Mutations in a minibinder against a Chitinophaga niabensis response regulator receiver domain-containing protein

Target sequence: MAQTYTSILIVDDDIDDAEMFQDALHFVDASVRCIFSKDGVAALKLLETSPQENLPDLIVLDMNMPRMNGKQCLQKIKASHKLSDIPVIIYSTSQLEEDVKQTHQMGALNFITKPSKFSDLVTIAKEILEGRCAFPS

Starting binder sequence: SIEKKVKKAAKKAYEKIMSKLSKEEKEQLLALILEEQAKMKNGEKVSVSFKEFYKYLKKNFPDSLKGVKPVEIKLMYDYVFQ

Predicted starting complex, target first:
Amino acid sequence: MAQTYTSILIVDDDIDDAEMFQDALHFVDASVRCIFSKDGVAALKLLETSPQENLPDLIVLDMNMPRMNGKQCLQKIKASHKLSDIPVIIYSTSQLEEDVKQTHQMGALNFITKPSKFSDLVTIAKEILEGRCAFPS
Amino acid sequence: SIEKKVKKAAKKAYEKIMSKLSKEEKEQLLALILEEQAKMKNGEKVSVSFKEFYKYLKKNFPDSLKGVKPVEIKLMYDYVFQ
């Protein structure tokens, strides 16, 4: 199976959740480069100041963060000419259908509810890396 | 299969963590685990969350578990409580 993503920005104020997601990705493919930001403000600063060749292939974005929540961050990413082509996956504890619908309409690639088991997270990571993690078109 | 690999990793994480504990520490941890597992067999919900379990291990066994990664503790937690 062809590898879809090699450089992933993980935006999450919970360092344990972010590291667990990295560990799941690395369980599937240890060569994937992971970059962390603690919130949407830090993520946007990093993205806007990075050269084009250093931009991540994928952004995994938590919804509930202080200062700038995930919806606000997603909106700014998709409004940016530089950043709008980078796929964004929402990765959240939320199960609200309204959140899923809104983020899909805003251009998110997918919405993933944070699983309770690490084995489920590894399965999700595999689907992401194999390019099978997108909203139906 | 990824599922088999995760199951193997979970068993290895459990064995690794238990092997790093002294006899007394191991007995202390097993008492907690067995008490919670007995509740689960009686249909009760697991009363110890992962975050509580993680904090308990770091508080009670900081020297023995130095260098143990959070994901290894998560794998152990899933192995014993799921």
């Amino acid at each position: 199976m062809a590898q879809t993503y090699t450089s992933i920005l993980i935006v999450d104020d919970d360092i344990d959740d972010a590291e667990m997601f990295q560990d799941a990705l690395h369980f599937v493919d240890a060569s994937v480069r992971c970059i962390f930001s603690k919130d949407g403000v830090a993520a946007l600063k990093l993205l806007e100041t990075s050269p084009q060749e250093n931009l991540p292939d994928l952004i995994v974005l938590d919804m509930n963060m202080p200062r700038m929540n995930g919806k606000q961050c997603l909106q700014k990413i998709k409004a940016s000419h530089k950043l709008s082509d980078i796929p964004v996956i929402i990765y959240s504890t939320s199960q609200l259908e309204e959140d899923v619908k809104q983020t899909h309409q805003m251009g998110a690639l997918n919405f993933i509810t944070k699983p309770s088991k690490f084995s489920d997270l590894v399965t999700i990571a595999k689907e992401i890396l194999e390019g099978r993690c997108a909203f139906p078109s | 299969s990824i599922e088999k690999k995760v199951k193997k990793a979970a068993k290895k994480a459990y064995e690794k963590i238990m092997s790093k504990l002294s006899k007394e520490e191991k007995e202390q941890l097993l008492a907690l685990i067995l008490e919670e597992q007995a509740k689960m067999k009686n249909g009760e919900k697991v009363s110890v969350s992962f975050k509580e379990f993680y904090k308990y291990l770091k508080k009670n066994f900081p020297d023995s578990l130095k260098g143990v990664k959070p994901v290894e503790i998560k794998l152990m937690y899933d192995y014993v409580f799921q």

All structures, and every gain, loss or lack of change described here, are computed rather than measured.

1. Changing V to N at binder position 6 is expected to reduce affinity greatly. V6, in the first helix, rests against target F27, S119 and V122, whereas the variant cannot be placed reliably on the target. A polar amide probably suits this largely hydrophobic patch poorly. The starting sequence remains the working design.

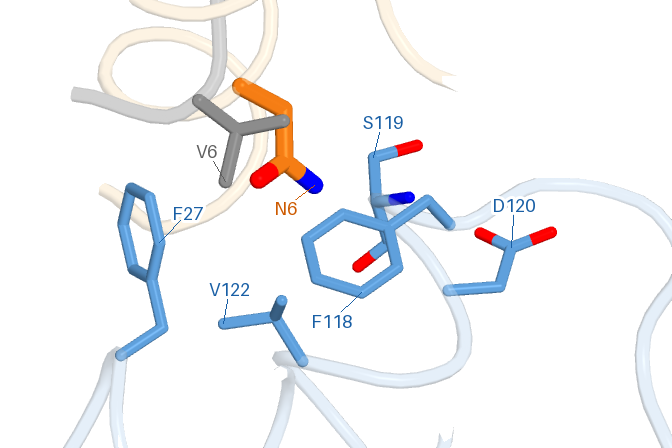
V6N near target F27, S119 and V122, with the variant overlaid on the earlier pose (old side chain gray, new orange, target residues blue). Throughout, dashed lines are the polar contacts of just the one model drawn; some don't hold up in repeat predictions, and the text doesn't count them.

2. With K to I at position 39, predicted binding is unchanged. Neither side chain at this second-helix site makes persistent contact with the target, and the mutation is not kept.

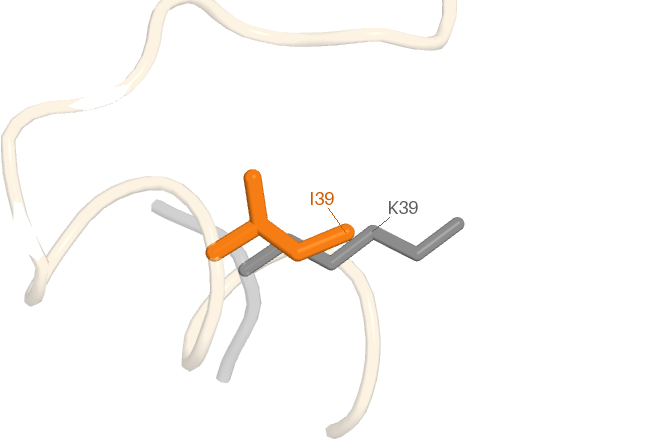
K39I, with no target residue near enough to draw.

3. Three mutations, F to L at position 50, K to L at 74 and L to Y at 75, sharply reduce predicted binding. In the working design, F50 (third helix) and K74 (fourth helix) contact target M20, K74 hydrogen-bonds to the target's S116 backbone, and L75 lies against target F118. The variant has no dependable binding mode. Leucine cannot supply the side-chain hydrogen bond, but either packing change could also be responsible. All three are discarded.

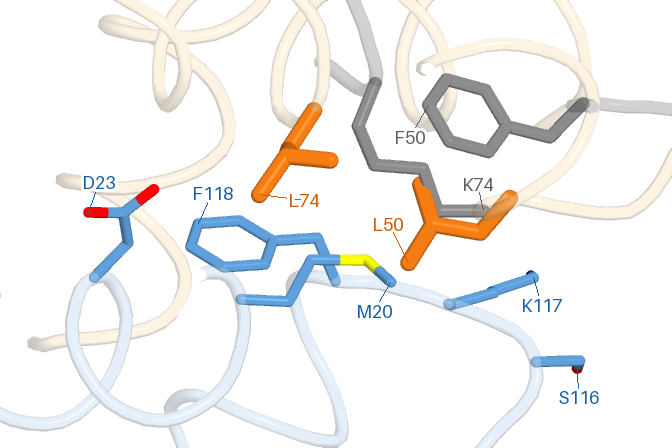
K74L and F50L with target M20, S116 and F118.

4. Combining K to L at position 20 with K to Q at 74 is expected to reduce affinity. Binder position 20, in the first helix, has no stable target contact before or after. Q74 preserves both the packing on target M20 and the hydrogen bond to the S116 backbone. The contacts do not explain the decline, and the pair is dropped.

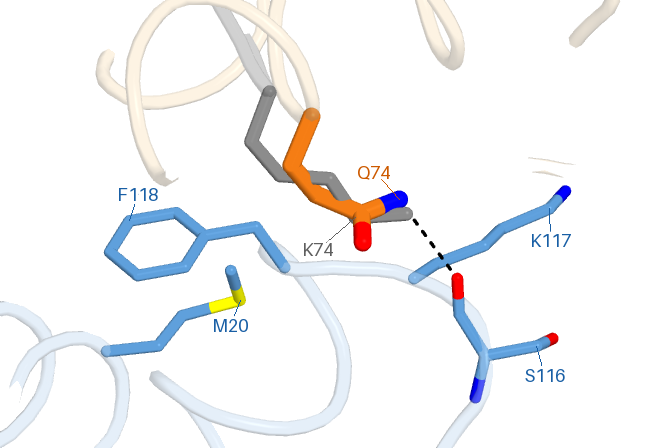
K74Q with target M20, S116, K117 and F118.

5. Predicted binding is improved by K to E at position 5 together with K to R at 69. Position 5 leans on target F27 with either side chain. In the loop before the fourth helix, K69 had no steady partner, but R69 forms a salt bridge with target D23. This charge pair plausibly contributes, although neither mutation is tested alone. Both enter the working design.

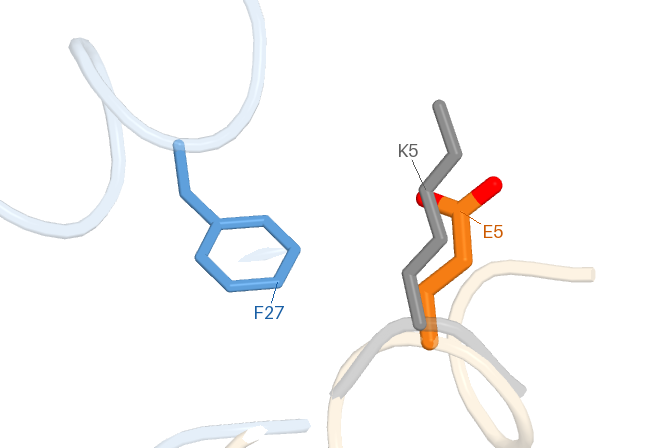
K5E beside target F27.

6. A to K at position 31 leaves predicted binding essentially the same. This second-helix position does not engage the target with either residue, so A31 stays.

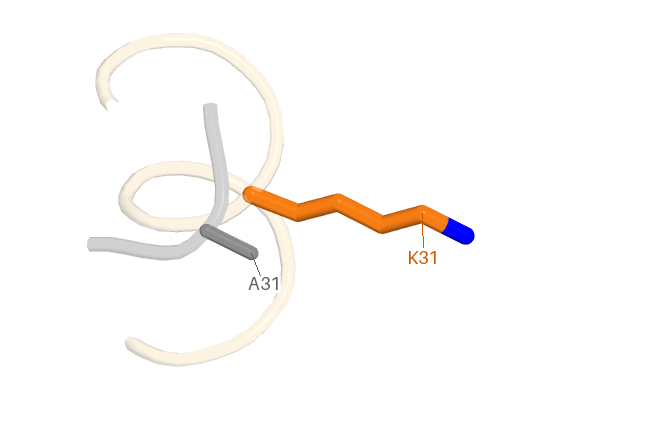
A31K, with no target residue in drawing range.

7. V to I at position 6 is expected to reduce affinity. I6 touches the same target residues as valine (F27, S119 and V122), but binder I2 loses contact with target K126. The extra carbon may nudge the helix out of place. Together with trial 1, this suggests that both size and hydrophobicity matter here, and V6 is retained.

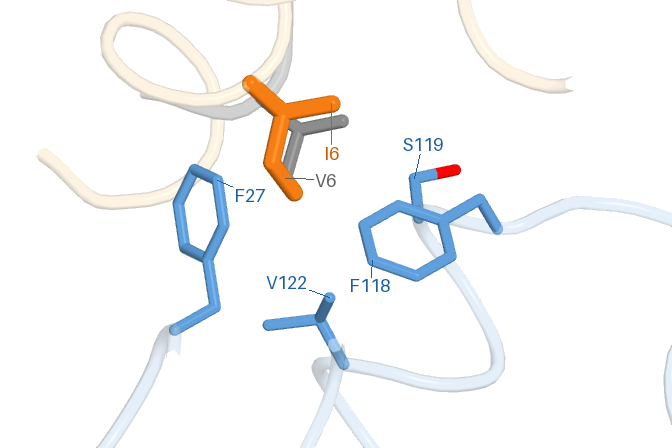
V6I among target F27, F118, S119 and V122.

8. Predicted binding falls steeply with R to P at position 69, P to E at 70 and D to A at 78. No convincing complex is obtained. The mutations remove the side chains that pair with target D23 (R69) and hydrogen-bond to the target's F118 backbone (D78). They also put a negative charge where P70 grazes target E19 and M20, which could cause repulsion. These effects cannot be separated, and none of the mutations is kept.

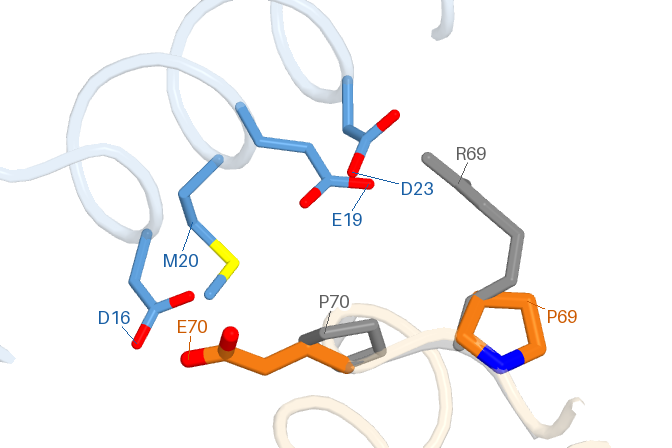
P70E and R69P near target D16, E19, M20 and D23, with the variant overlaid on the earlier pose.

9. On its own, D to M at position 78 is expected to reduce affinity greatly. The binder no longer adopts a well-defined pose. Methionine lacks the carboxylate with which D78, in the fourth helix, can accept a hydrogen bond from the target's F118 backbone, suggesting that this bond is an anchor. D78 stays.

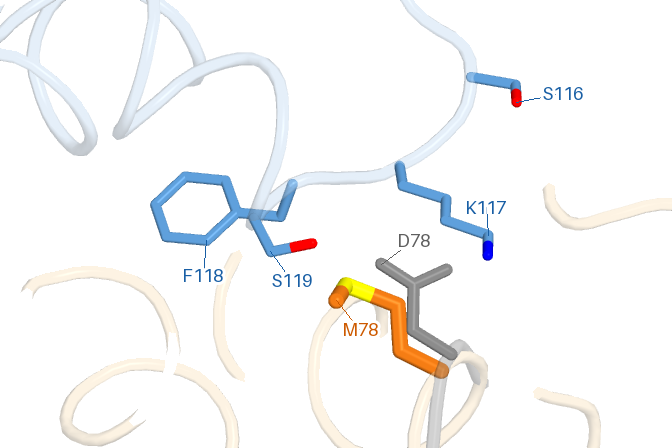
D78M near target S116, K117, F118 and S119, with the variant overlaid on the earlier pose.

10. Y to K at position 54, paired with K to Q at 74, is expected to enhance affinity. Y54, in the third helix, had no lasting target contact, whereas K54 forms a salt bridge with target D16. Q74 keeps its contacts with target M20 and the S116 backbone and adds packing on F118, while binder D78 now touches target K117. Since Q74 also appeared in the unfavorable pair of trial 4, the new salt bridge is an attractive explanation, though not an isolated one. Both mutations are carried forward.

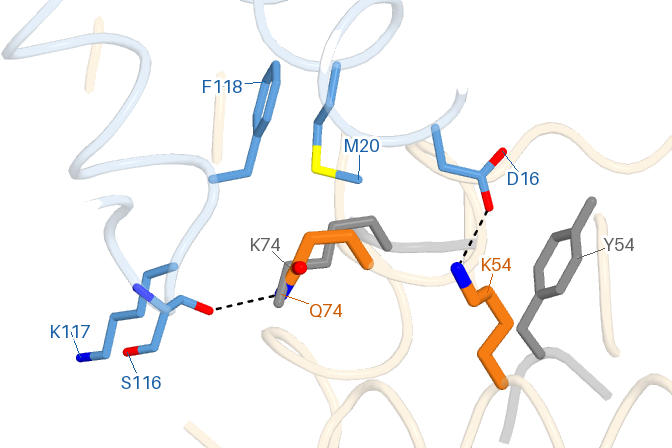
K74Q and Y54K with target D16, M20, S116 and F118.

11. Predicted binding is strongly reduced by V to I at position 6, V to L at 71 and Q to Y at 74. I6 keeps valine's partners, although it was unfavorable alone in trial 7. L71 still meets target D23 and F118 but loses M20. Y74 packs against target M20, D23 and F118 without the hydrogen bond to S116. The salt bridge from binder R69 to target D23 disappears, as does the contact of binder P70 with target D16. The bulkier side chains may crowd the interface, and the working design is left as it was.

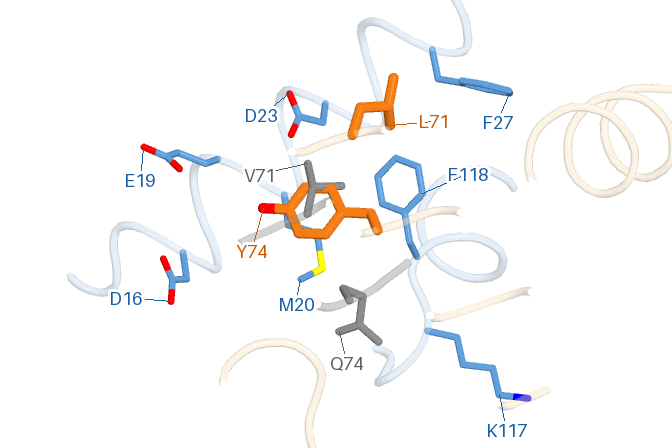
Q74Y and V71L with target M20, D23 and F118.

12. V to L at position 71 with Q to R at 74 is expected to reduce affinity. The binder shifts, and L71 trades target M20 and F118 for F27. R74 gains a salt bridge to target D23 but gives up the S116 hydrogen bond. Elsewhere, binder E3 pairs with target K117, I2 reaches target T123, and K54 switches from target D16 to E19, while E5 and F50 lose their packing on target F27 and M20, respectively. The new contacts apparently do not repay these losses, and neither mutation is adopted.

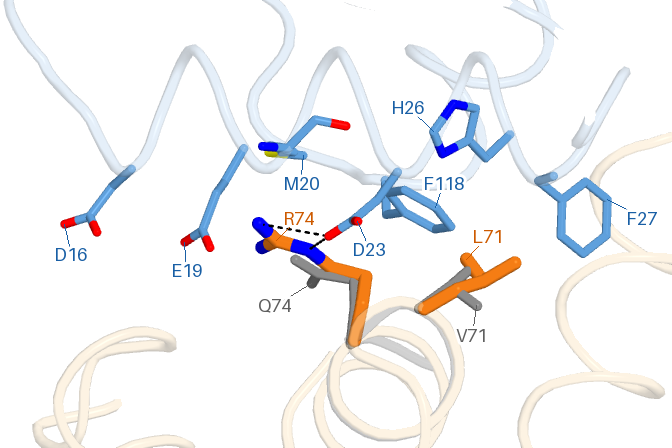
Q74R and V71L with target M20, D23, F27 and F118, with the old binder overlaid on the new pose.

13. K to R at position 58 improves predicted binding. K58, in the third helix, only brushes target D16, whereas R58 forms a salt bridge with it. The charge is the same, so arginine's reach and broad guanidinium group probably account for the gain, which comes despite binder V6 losing contact with target V122. R58 joins the working design.

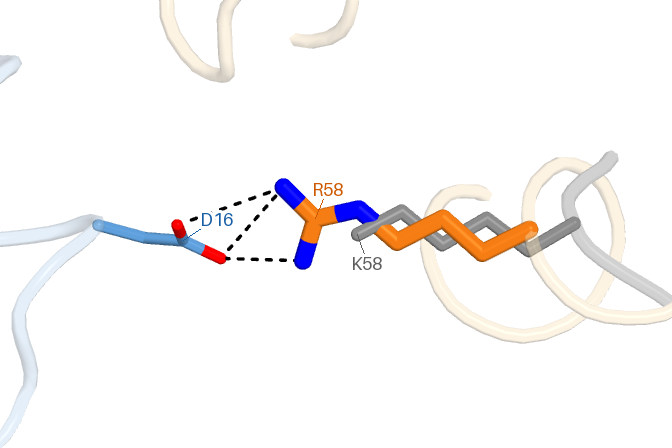
K58R beside target D16.

14. R to S at position 69 plus D to E at 78 is expected to cause a large loss of affinity. The variant's placement is uncertain. Serine cannot replace the R69 salt bridge to target D23. Glutamate keeps the charge of D78 but may be too long to reproduce its fit against target K117 and the F118 backbone. Either could matter, and both are rejected.

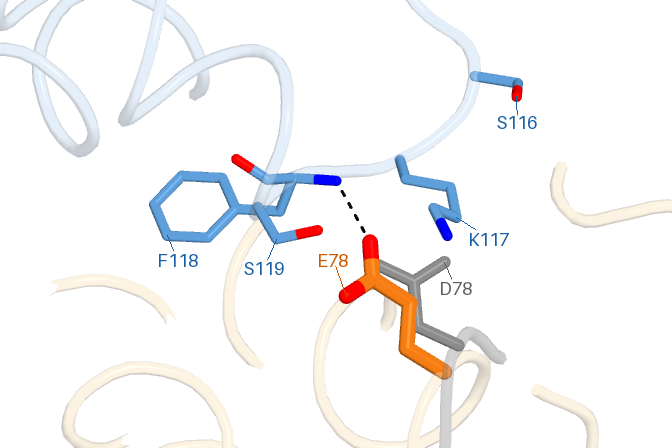
D78E with target S116, K117, F118 and S119.

15. Predicted binding is about the same after M to L at position 18 and Q to N at 82. Position 18, in the first helix, makes no regular target contact in either form. At the C-terminus, the shorter N82 only skims target K117, against which Q82 packed, while binder V6 regains target V122. These small differences may be minor or may offset each other. The pair is not kept.

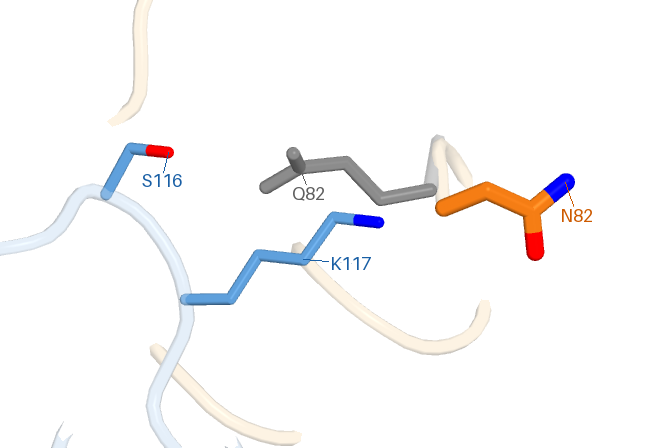
Q82N with target S116 and K117.

16. A to L at position 9, N to A at 42 and K to P at 45 are together expected to enhance affinity. A9, in the first helix, scarcely reaches target F27, whereas the larger L9 packs against the ring. Positions 42 (second helix) and 45 (the following loop) make no steady target contact, but could affect the binder's shape. Binder E3 gains a salt bridge to target K117 and a hydrogen bond to S119, and R69 adds a salt bridge to target E19. Fuller coverage of F27 is a likely contributor, though it is not tested separately. All three mutations are kept.

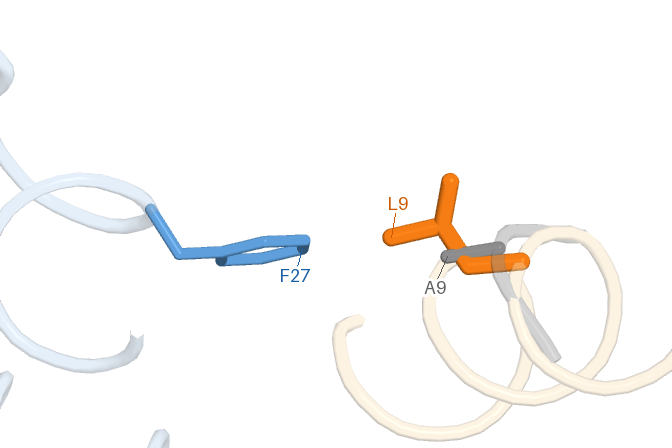
A9L beside target F27.

The design from trial 16 is the best overall, with a confidently modelled interface and much better predicted binding than the start. It carries K5E, A9L, N42A, K45P, Y54K, K58R, K69R and K74Q.

Final binder sequence: SIEKEVKKLAKKAYEKIMSKLSKEEKEQLLALILEEQAKMKAGEPVSVSFKEFKKYLRKNFPDSLKGVRPVEIQLMYDYVFQ

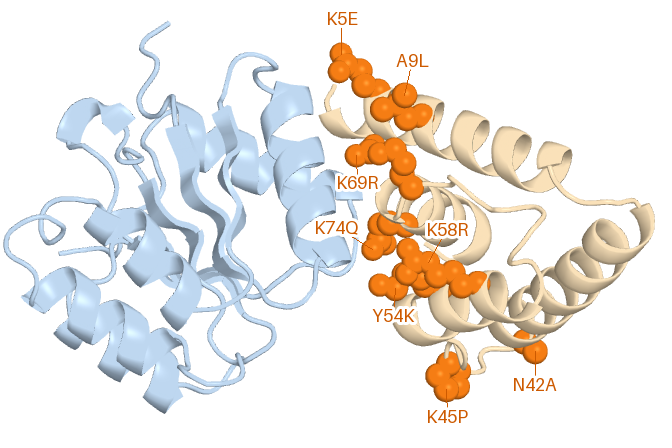
The final complex, with the target pale blue, the binder pale orange and side chains that differ from the start as orange spheres.

The predictions favor closely fitted nonpolar side chains over the target's hydrophobic surface. Binder V6 and L9 cover F27, with E5 alongside, I2 meets V122, F50 and P70 contact M20, and V71 and L75 lie on F118. They also favor positive charges facing the target's acidic helix, with K54 and R58 at D16 and R69 at E19 and D23. The target loop at S116 and K117 and the adjoining helix are best met by polar groups: Q74 bonds to the S116 backbone, D78 to the F118 backbone, and E3 to K117 and S119.

The predictions argue against a polar or larger residue at binder position 6, against replacing D78, and against enlarging positions 71 and 74 together. Removing R69 is also suspect, although it was tried only alongside mutations at 78. The single mutations away from the interface, at 31 and 39, offer no predicted benefit.